The target is a LysR-family transcriptional regulator from Enterobacterales, possibly a single domain of it.

Target sequence: MSKDKAITLESLRVMDAIDRRGSFAAAADELNRVPSALSYTMQKLEEDLDVVLFDRSGHRTKFTNVGRMLLERGRILLEAADKLTSDAEALARGLGATYYDCV

Starting binder sequence: NPEEVYSQIDDLFNGYLSGAQEVLEEILREEYEAKGEAEEEIEKRIQEGLEELERDFNEIHDNFMIKAKAKFRELEEAAAANN

Co-folded model of the target and the binder:
């Protein structure tokens, strides 16, 4: 069995984009990826957790109940990564100001 | 001073990583327990996931520190050029 670690920031960002855009193709366009790369990422996630995350029975991509729950909880991880980046950027701007004060 | 800012960035990294790891552990434990896996296997898979998330956060941190140090060098060079 693969040792792939399926829950990653990348896999969660793919889920988030699919939810916001409503399709794999639209999410792929947002992420500057090809749709097959997104499908591969989601397939690995489904295999690792042994769950079905998407209901493809209709003409629209829909999350299953498990998929929705994973996405909503996974958004907390995405928020942490985004907040780290945002706060670090704010500190870097302060680095410039601190340098002026020291000179 | 730049060393104090670098330390603050390290503290941000550790805080966000720790919080994210707590959430990820809860997600993974719930999912693997639902699958009926043995406790030893559950703990192994959780540890693997936490390590992967740490690698993701380390990459963010490392990339940012490279940019921060480069920015500081630019400011030093600009200050020297004005003198």
């Amino acid at each position: 069995m693969s040792k792939d670690k399926a829950i990653t920031l990348e896999s969660l960002r793919v889920m988030d984009a699919i939810d916001r855009r409503g399709s794999f193709a639209a999410a792929a366009d947002e992420l500057n990826r090809v749709p097959s790369a997104l499908s591969y990422t989601m397939q690995k996630l489904e295999e690792d957790l042994d769950v079905v995350l998407f209901d493809r029975s209709g003409h629209r991509t829909k999350f299953t109940n498990v998929g929705r729950m994973l996405l909503e909880r996974g958004r907390i991880l995405l928020e942490a990564a985004d907040k780290l980046t945002s706060d670090a950027e704010a500190l870097a701007r302060g680095l410039g100001a601190t340098y002026y004060d020291c000179v | 001073n730049p060393e104090e800012v670098y330390s603050q960035i390290d503290d941000l990294f550790n805080g966000y990583l720790s919080g994210a790891q707590e959430v990820l552990e809860e997600i993974l434990r719930e999912e693997y327990e639902a699958k009926g896996e043995a406790e030893e296997e559950i703990e192994k898979r959780i540890q693997e996931g936490l390590e992967e998330l740490e690698r993701d956060f380390n990459e963010i941190h490392d990339n940012f520190m490279i940019k921060a140090k480069a920015k500081f060098r630019e400011l030093e060079e600009a200050a020297a050029a004005n003198n």

All structures and binding outcomes described here come from prediction, not from experiment.

The first mutant, I60->D, is predicted to bind far worse than the starting design. I60, on binder helix 2, lies at the edge of contact with target L9, A81, L84 and T85, and with aspartate the binder can no longer be placed reliably. Burying a charge among these mostly nonpolar residues is probably costly.

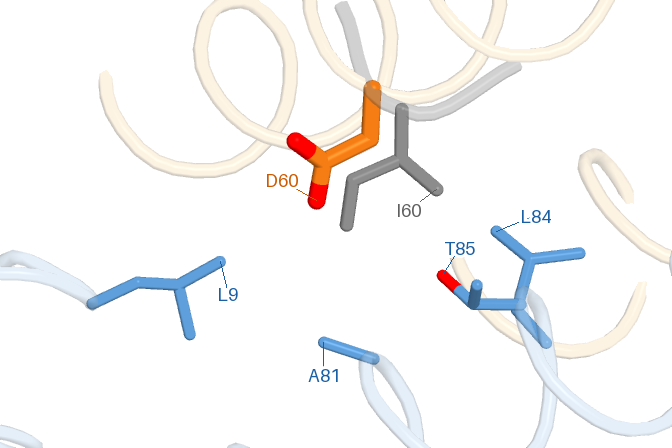
I60->D is shown with target L9, A81, L84 and T85, with the old side chain in gray, the new one in orange and target residues in blue. These views use one predicted model apiece and draw its polar contacts as dashes; the text follows the consensus of the predictions, so the two can differ.

A20->V, on helix 1, also underperforms the starting design in silico by a wide margin. The alanine only grazes target L77 and A80. Valine packs against L77, but binder V23, L28 and F57 lose their respective contacts with target I76, I7 and A80. Even this modest added bulk appears to disturb the surrounding fit.

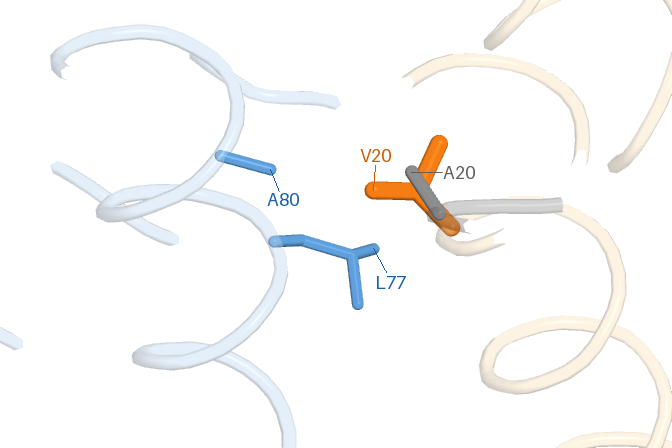
A20->V is shown beside target L77 and A80.

At the same position, A20->Y is predicted to weaken binding severely. In place of alanine's light contact with target L77 and A80, there is no dependable model of the complex. Taken with the valine mutant, this suggests that helix 1 runs too close to the target here to accommodate more than a small side chain.

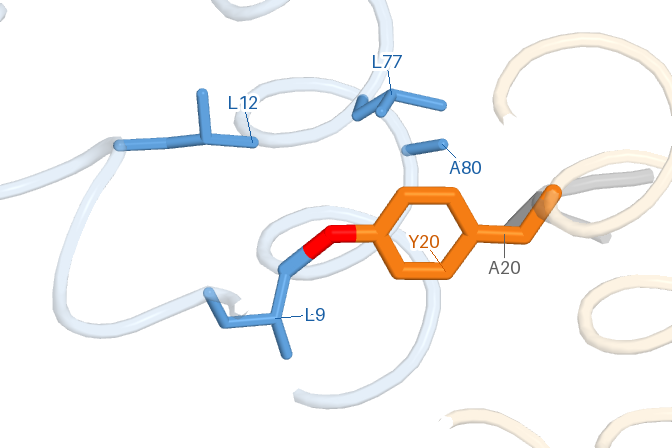
A20->Y is shown with target L9, L12, L77 and A80.

L24->N leaves predicted binding essentially unchanged, and the starting design remains the running best. The helix 1 leucine rests against target I7 and L77, which asparagine only brushes. Meanwhile, binder I27 reaches target I7 and binder E26 forms a salt bridge with target R73, possibly offsetting the lost packing.

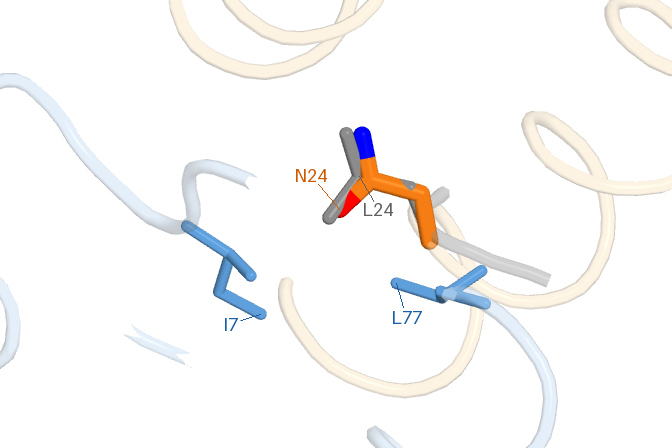
L24->N is shown next to target I7 and L77.

F13->K comes out far ahead in the prediction and becomes the running best. Both side chains pack from helix 1 against target L84, lysine presumably through its aliphatic stem. Binder P2, I9 and Y16 gain packing on target L95, A88 and D87, respectively, while binder V23 leaves target I76 and binder F57 leaves target L84. A flexible chain may let the helix settle better than a rigid ring does, although the contacts do not fully explain the size of the gain.

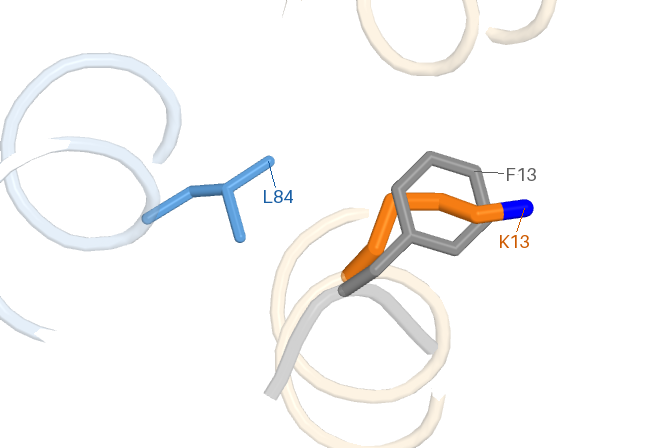
F13->K is shown with target L84.

On this new background, A20->Y/L24->A is predicted to diminish binding sharply. In the running best, these helix 1 positions face target I7, L77 and A80, whereas the mutant has no reliable bound arrangement. Tyrosine alone had the same effect earlier and is the likely cause, and shortening residue 24 a turn away does not appear to make room for it.

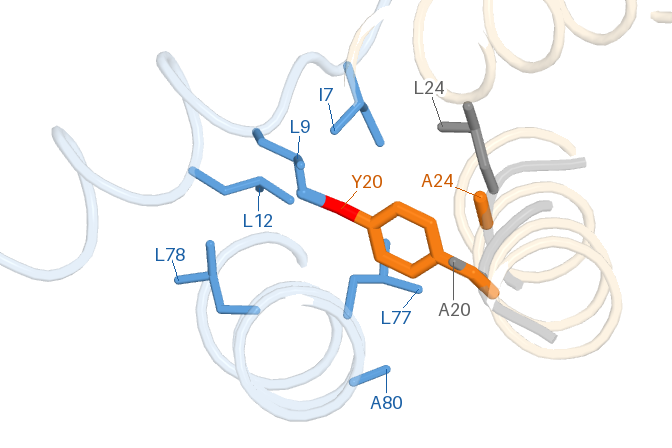
A20->Y/L24->A is shown among target I7, L9, L12, L77, L78 and A80.

Y16->I performs on a par with the running best in silico and is not kept. Isoleucine preserves this helix 1 position's packing on target A80, K83 and L84, but gives up tyrosine's contact and hydrogen bond with target D87. Nearby, binder L12 shifts from target L91 to L84 and A88. The hydrogen bond seems dispensable as long as the nonpolar surface stays covered.

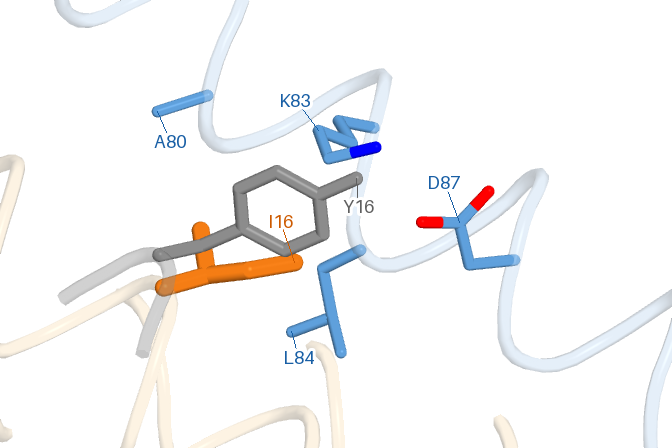
Y16->I is shown with target A80, K83, L84 and D87.

The helix 1 mutant L12->F/E26->L is predicted to bind much worse than the running best. Binder L12 lies against target D87 and L91, of which phenylalanine retains only D87, and leucine at position 26 cannot replace the salt bridge to target R73. Binder P2 and Y32, at opposite ends of the helix, also lose contacts. The helix may be displaced, but neither mutation can be singled out.

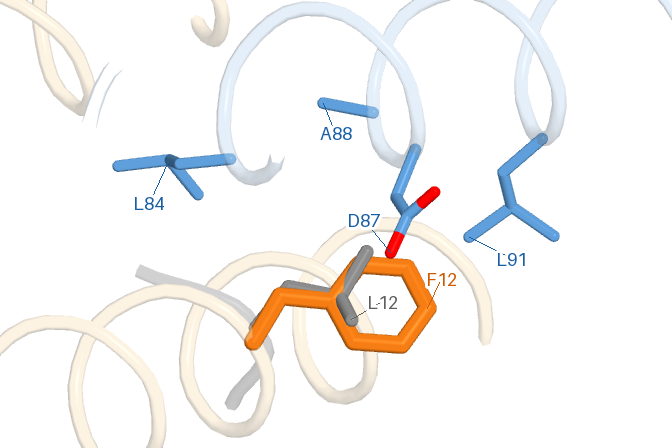
L12->F is shown with target L84, D87, A88 and L91.

H61->Y/I66->T makes no appreciable difference to predicted binding and is set aside. Neither helix 2 position has a persistent contact with the target before or after mutation, which probably explains the tolerance.

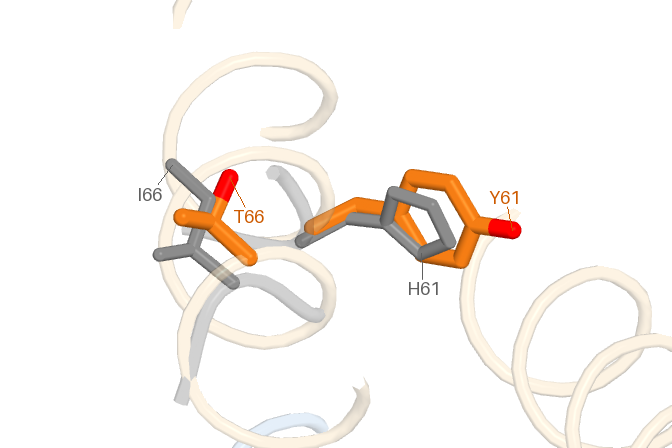
H61->Y/I66->T is shown with no target residue near enough to draw.

With Y32->F, the prediction is about level with the running best, so tyrosine stays. The ring, late in helix 1, still packs against target L49, but the hydrogen bond to target D48 goes with the hydroxyl. Binder K35 moves its hydrogen bond from the backbone of target D48 to that of D50. This edge of the interface seems to accept alternative polar pairings.

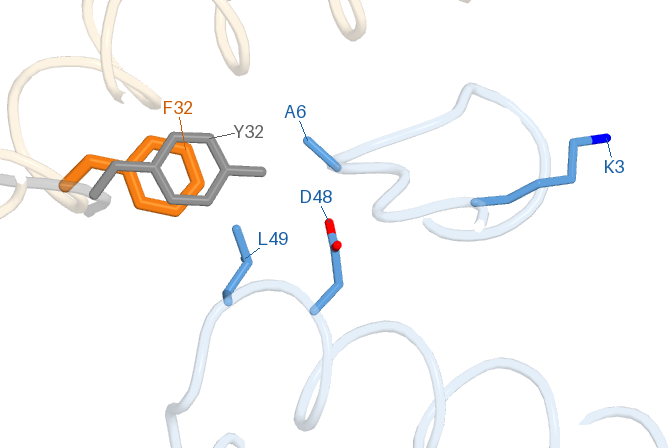
Y32->F is shown with target K3, A6, D48 and L49.

E52->Y is predicted neither to strengthen nor to weaken binding noticeably, and is not carried forward. The helix 2 glutamate touches target T8, whereas tyrosine leans on target K5. The exchange appears to be a roughly even trade along the target's N-terminal loop.

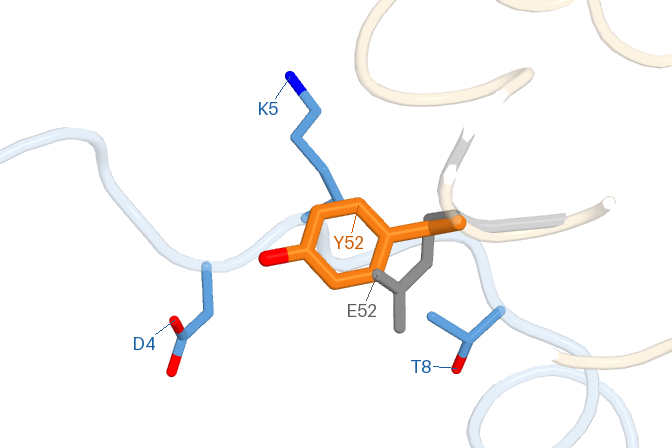
E52->Y is shown alongside target D4, K5 and T8.

F57->I/F72->L comes out far behind the running best in the prediction. On helix 2, F57 sits against target L9, A80 and A81, while isoleucine only skims target L9 and L84. F72 covers target L95 and Y99, while leucine holds no lasting contact. Binder L53 and I60 also lose packing. The smaller side chains probably lack the reach of the aromatic rings, though the share due to each mutation is unresolved.

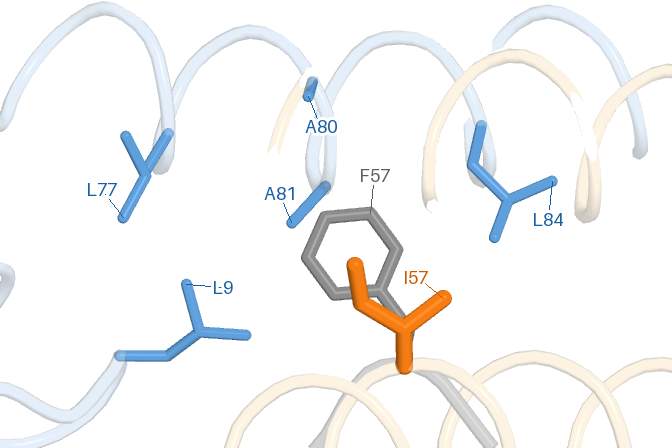
F57->I is shown with target L9, L77, A80, A81 and L84.

N1->Q/E37->Y outperforms the running best in silico, and both mutations are carried forward. Neither original residue engages the target consistently. Q1, at the binder's N terminus, now brushes target L95, and Y37, in the loop between the helices, brushes target D50. Binder Y32 also takes over from K35 in hydrogen bonding to the backbone of target D48. Removing a negative charge near these target aspartates may help, but the new side chains make only light contacts and their effects are not separated.

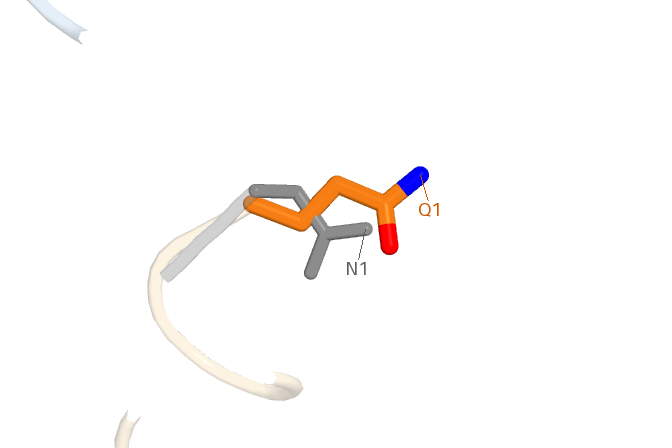
N1->Q is shown with no target residue within drawing distance.

Predicted binding holds steady with E76->R, which is not retained. The glutamate, late in helix 2, lies against target Y99, whereas arginine finds no stable partner. Binder F72 also loses contact with Y99, and binder I9 with target L91. These particular contacts seem to contribute little.

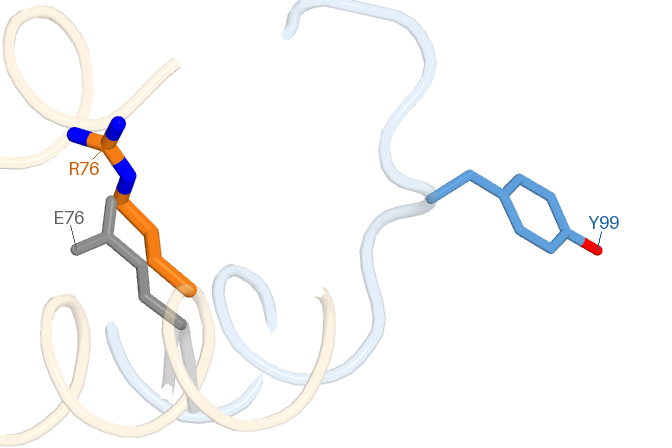
E76->R is shown near target Y99.

V5->F/L24->F is predicted to weaken binding greatly. Both helix 1 positions keep their old partners and add new ones: F5 adds target A92 to L91 and L95, and F24 adds target L12, L70, R73 and G74 to I7 and L77. However, binder Y32 loses its hydrogen bonding to target D48, and binder E48 leaves target K5. One or both rings may force a poorer overall fit, so a wider set of contacts need not mean better predicted binding.

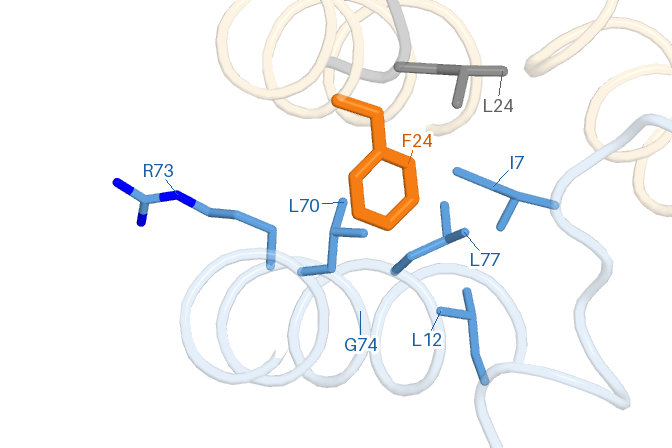
L24->F is shown among target I7, L12, L70, R73, G74 and L77.

D56->I substantially underperforms the running best in silico. The helix 2 aspartate packs against target L9 and hydrogen bonds to its backbone, while isoleucine does neither. Binder Y32 also disengages from target D48 and L49. The aspartate probably helps hold the binder in register through a backbone interaction that a nonpolar side chain cannot supply.

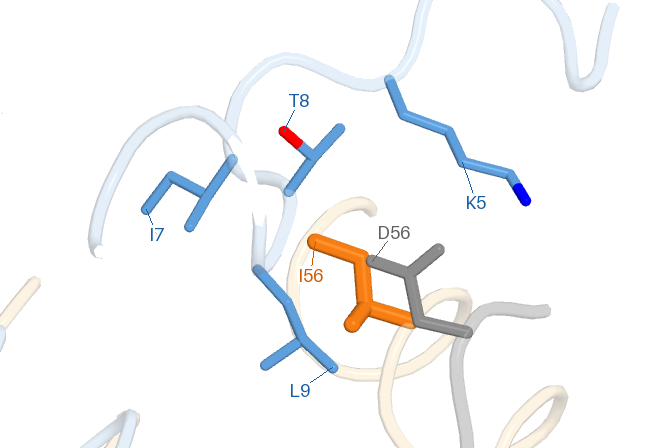
D56->I is shown with target K5, I7, T8 and L9.

E52->Q is predicted to boost binding and becomes the running best. Glutamate contacts target K5 and T8 in this background, and glutamine contacts A6 and T8. Binder I27 and E31 gain packing on target M69 and V51, respectively, binder L28 leaves target I7, and binder Y32 switches its hydrogen bonding from target D48 to the backbone of L49. Tyrosine also removed the charge, in an earlier background, without a gain, so glutamine's size and polarity may matter as well as its neutrality.

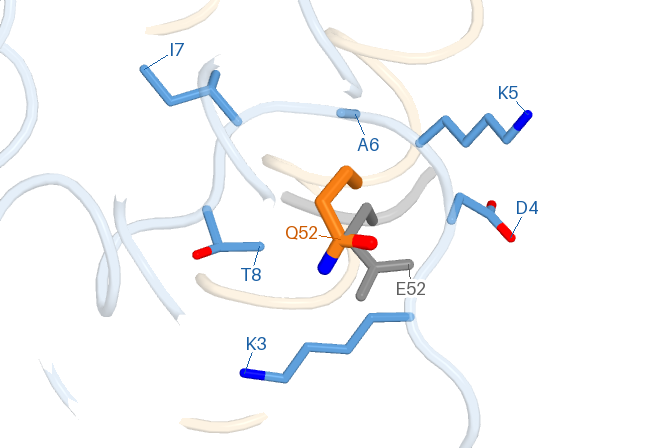
E52->Q is shown with target K3, D4, K5, A6, I7 and T8.

N83->Y comes out about even with the running best in the prediction and is not adopted. The binder's C-terminal asparagine makes only glancing contact with target V103, and tyrosine makes none that persists. Binder Y16 also loses its packing on target D87. This end of the chain is probably too peripheral to matter much.

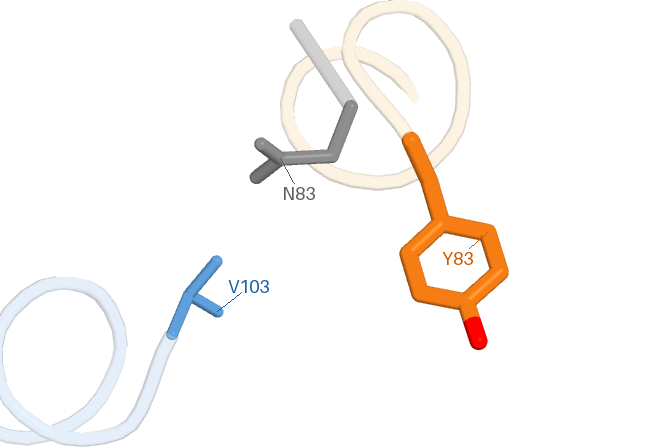
N83->Y is shown with target V103.

The best design overall carries N1->Q/F13->K/E37->Y/E52->Q. It is predicted to bind far better than the starting design, and its interface is modelled with confidence.

Final binder sequence: QPEEVYSQIDDLKNGYLSGAQEVLEEILREEYEAKGYAEEEIEKRIQEGLEQLERDFNEIHDNFMIKAKAKFRELEEAAAANN

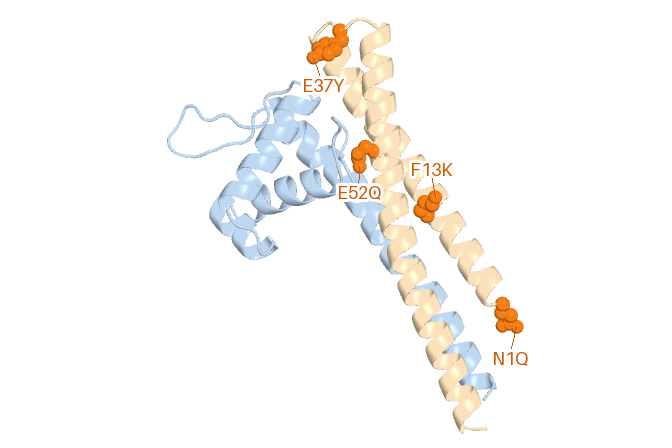
The whole final complex is shown with the target in pale blue, the binder in pale orange and the side chains that differ from the start as orange spheres.

The predictions favor a pair of binder helices covering the largely nonpolar target surface that runs from I76 to Y99 and includes I7 and L9. On binder helix 2, they favor a hydrophobic residue at position 60, an aspartate at 56 to hydrogen bond with the backbone of target L9, and phenylalanines at 57 and 72, which were changed only together. On binder helix 1, they favor a small residue at 20 and lysine over phenylalanine at 13. Leucine at 12 and a glutamate at 26 that pairs with target R73 are also supported, though only jointly. Toward the edges, glutamine is preferred at binder position 52, as is the combination of Q1 and Y37.

Binder positions 16, 24 and 32 tolerate isoleucine, asparagine and phenylalanine, respectively, and the mutations tried at 61, 66, 76 and 83 have little predicted effect. The changes to avoid, according to the predictions, are added bulk at 20, a negative charge at 60, a nonpolar replacement at 56, smaller side chains at both 57 and 72, and phenylalanines at both 5 and 24.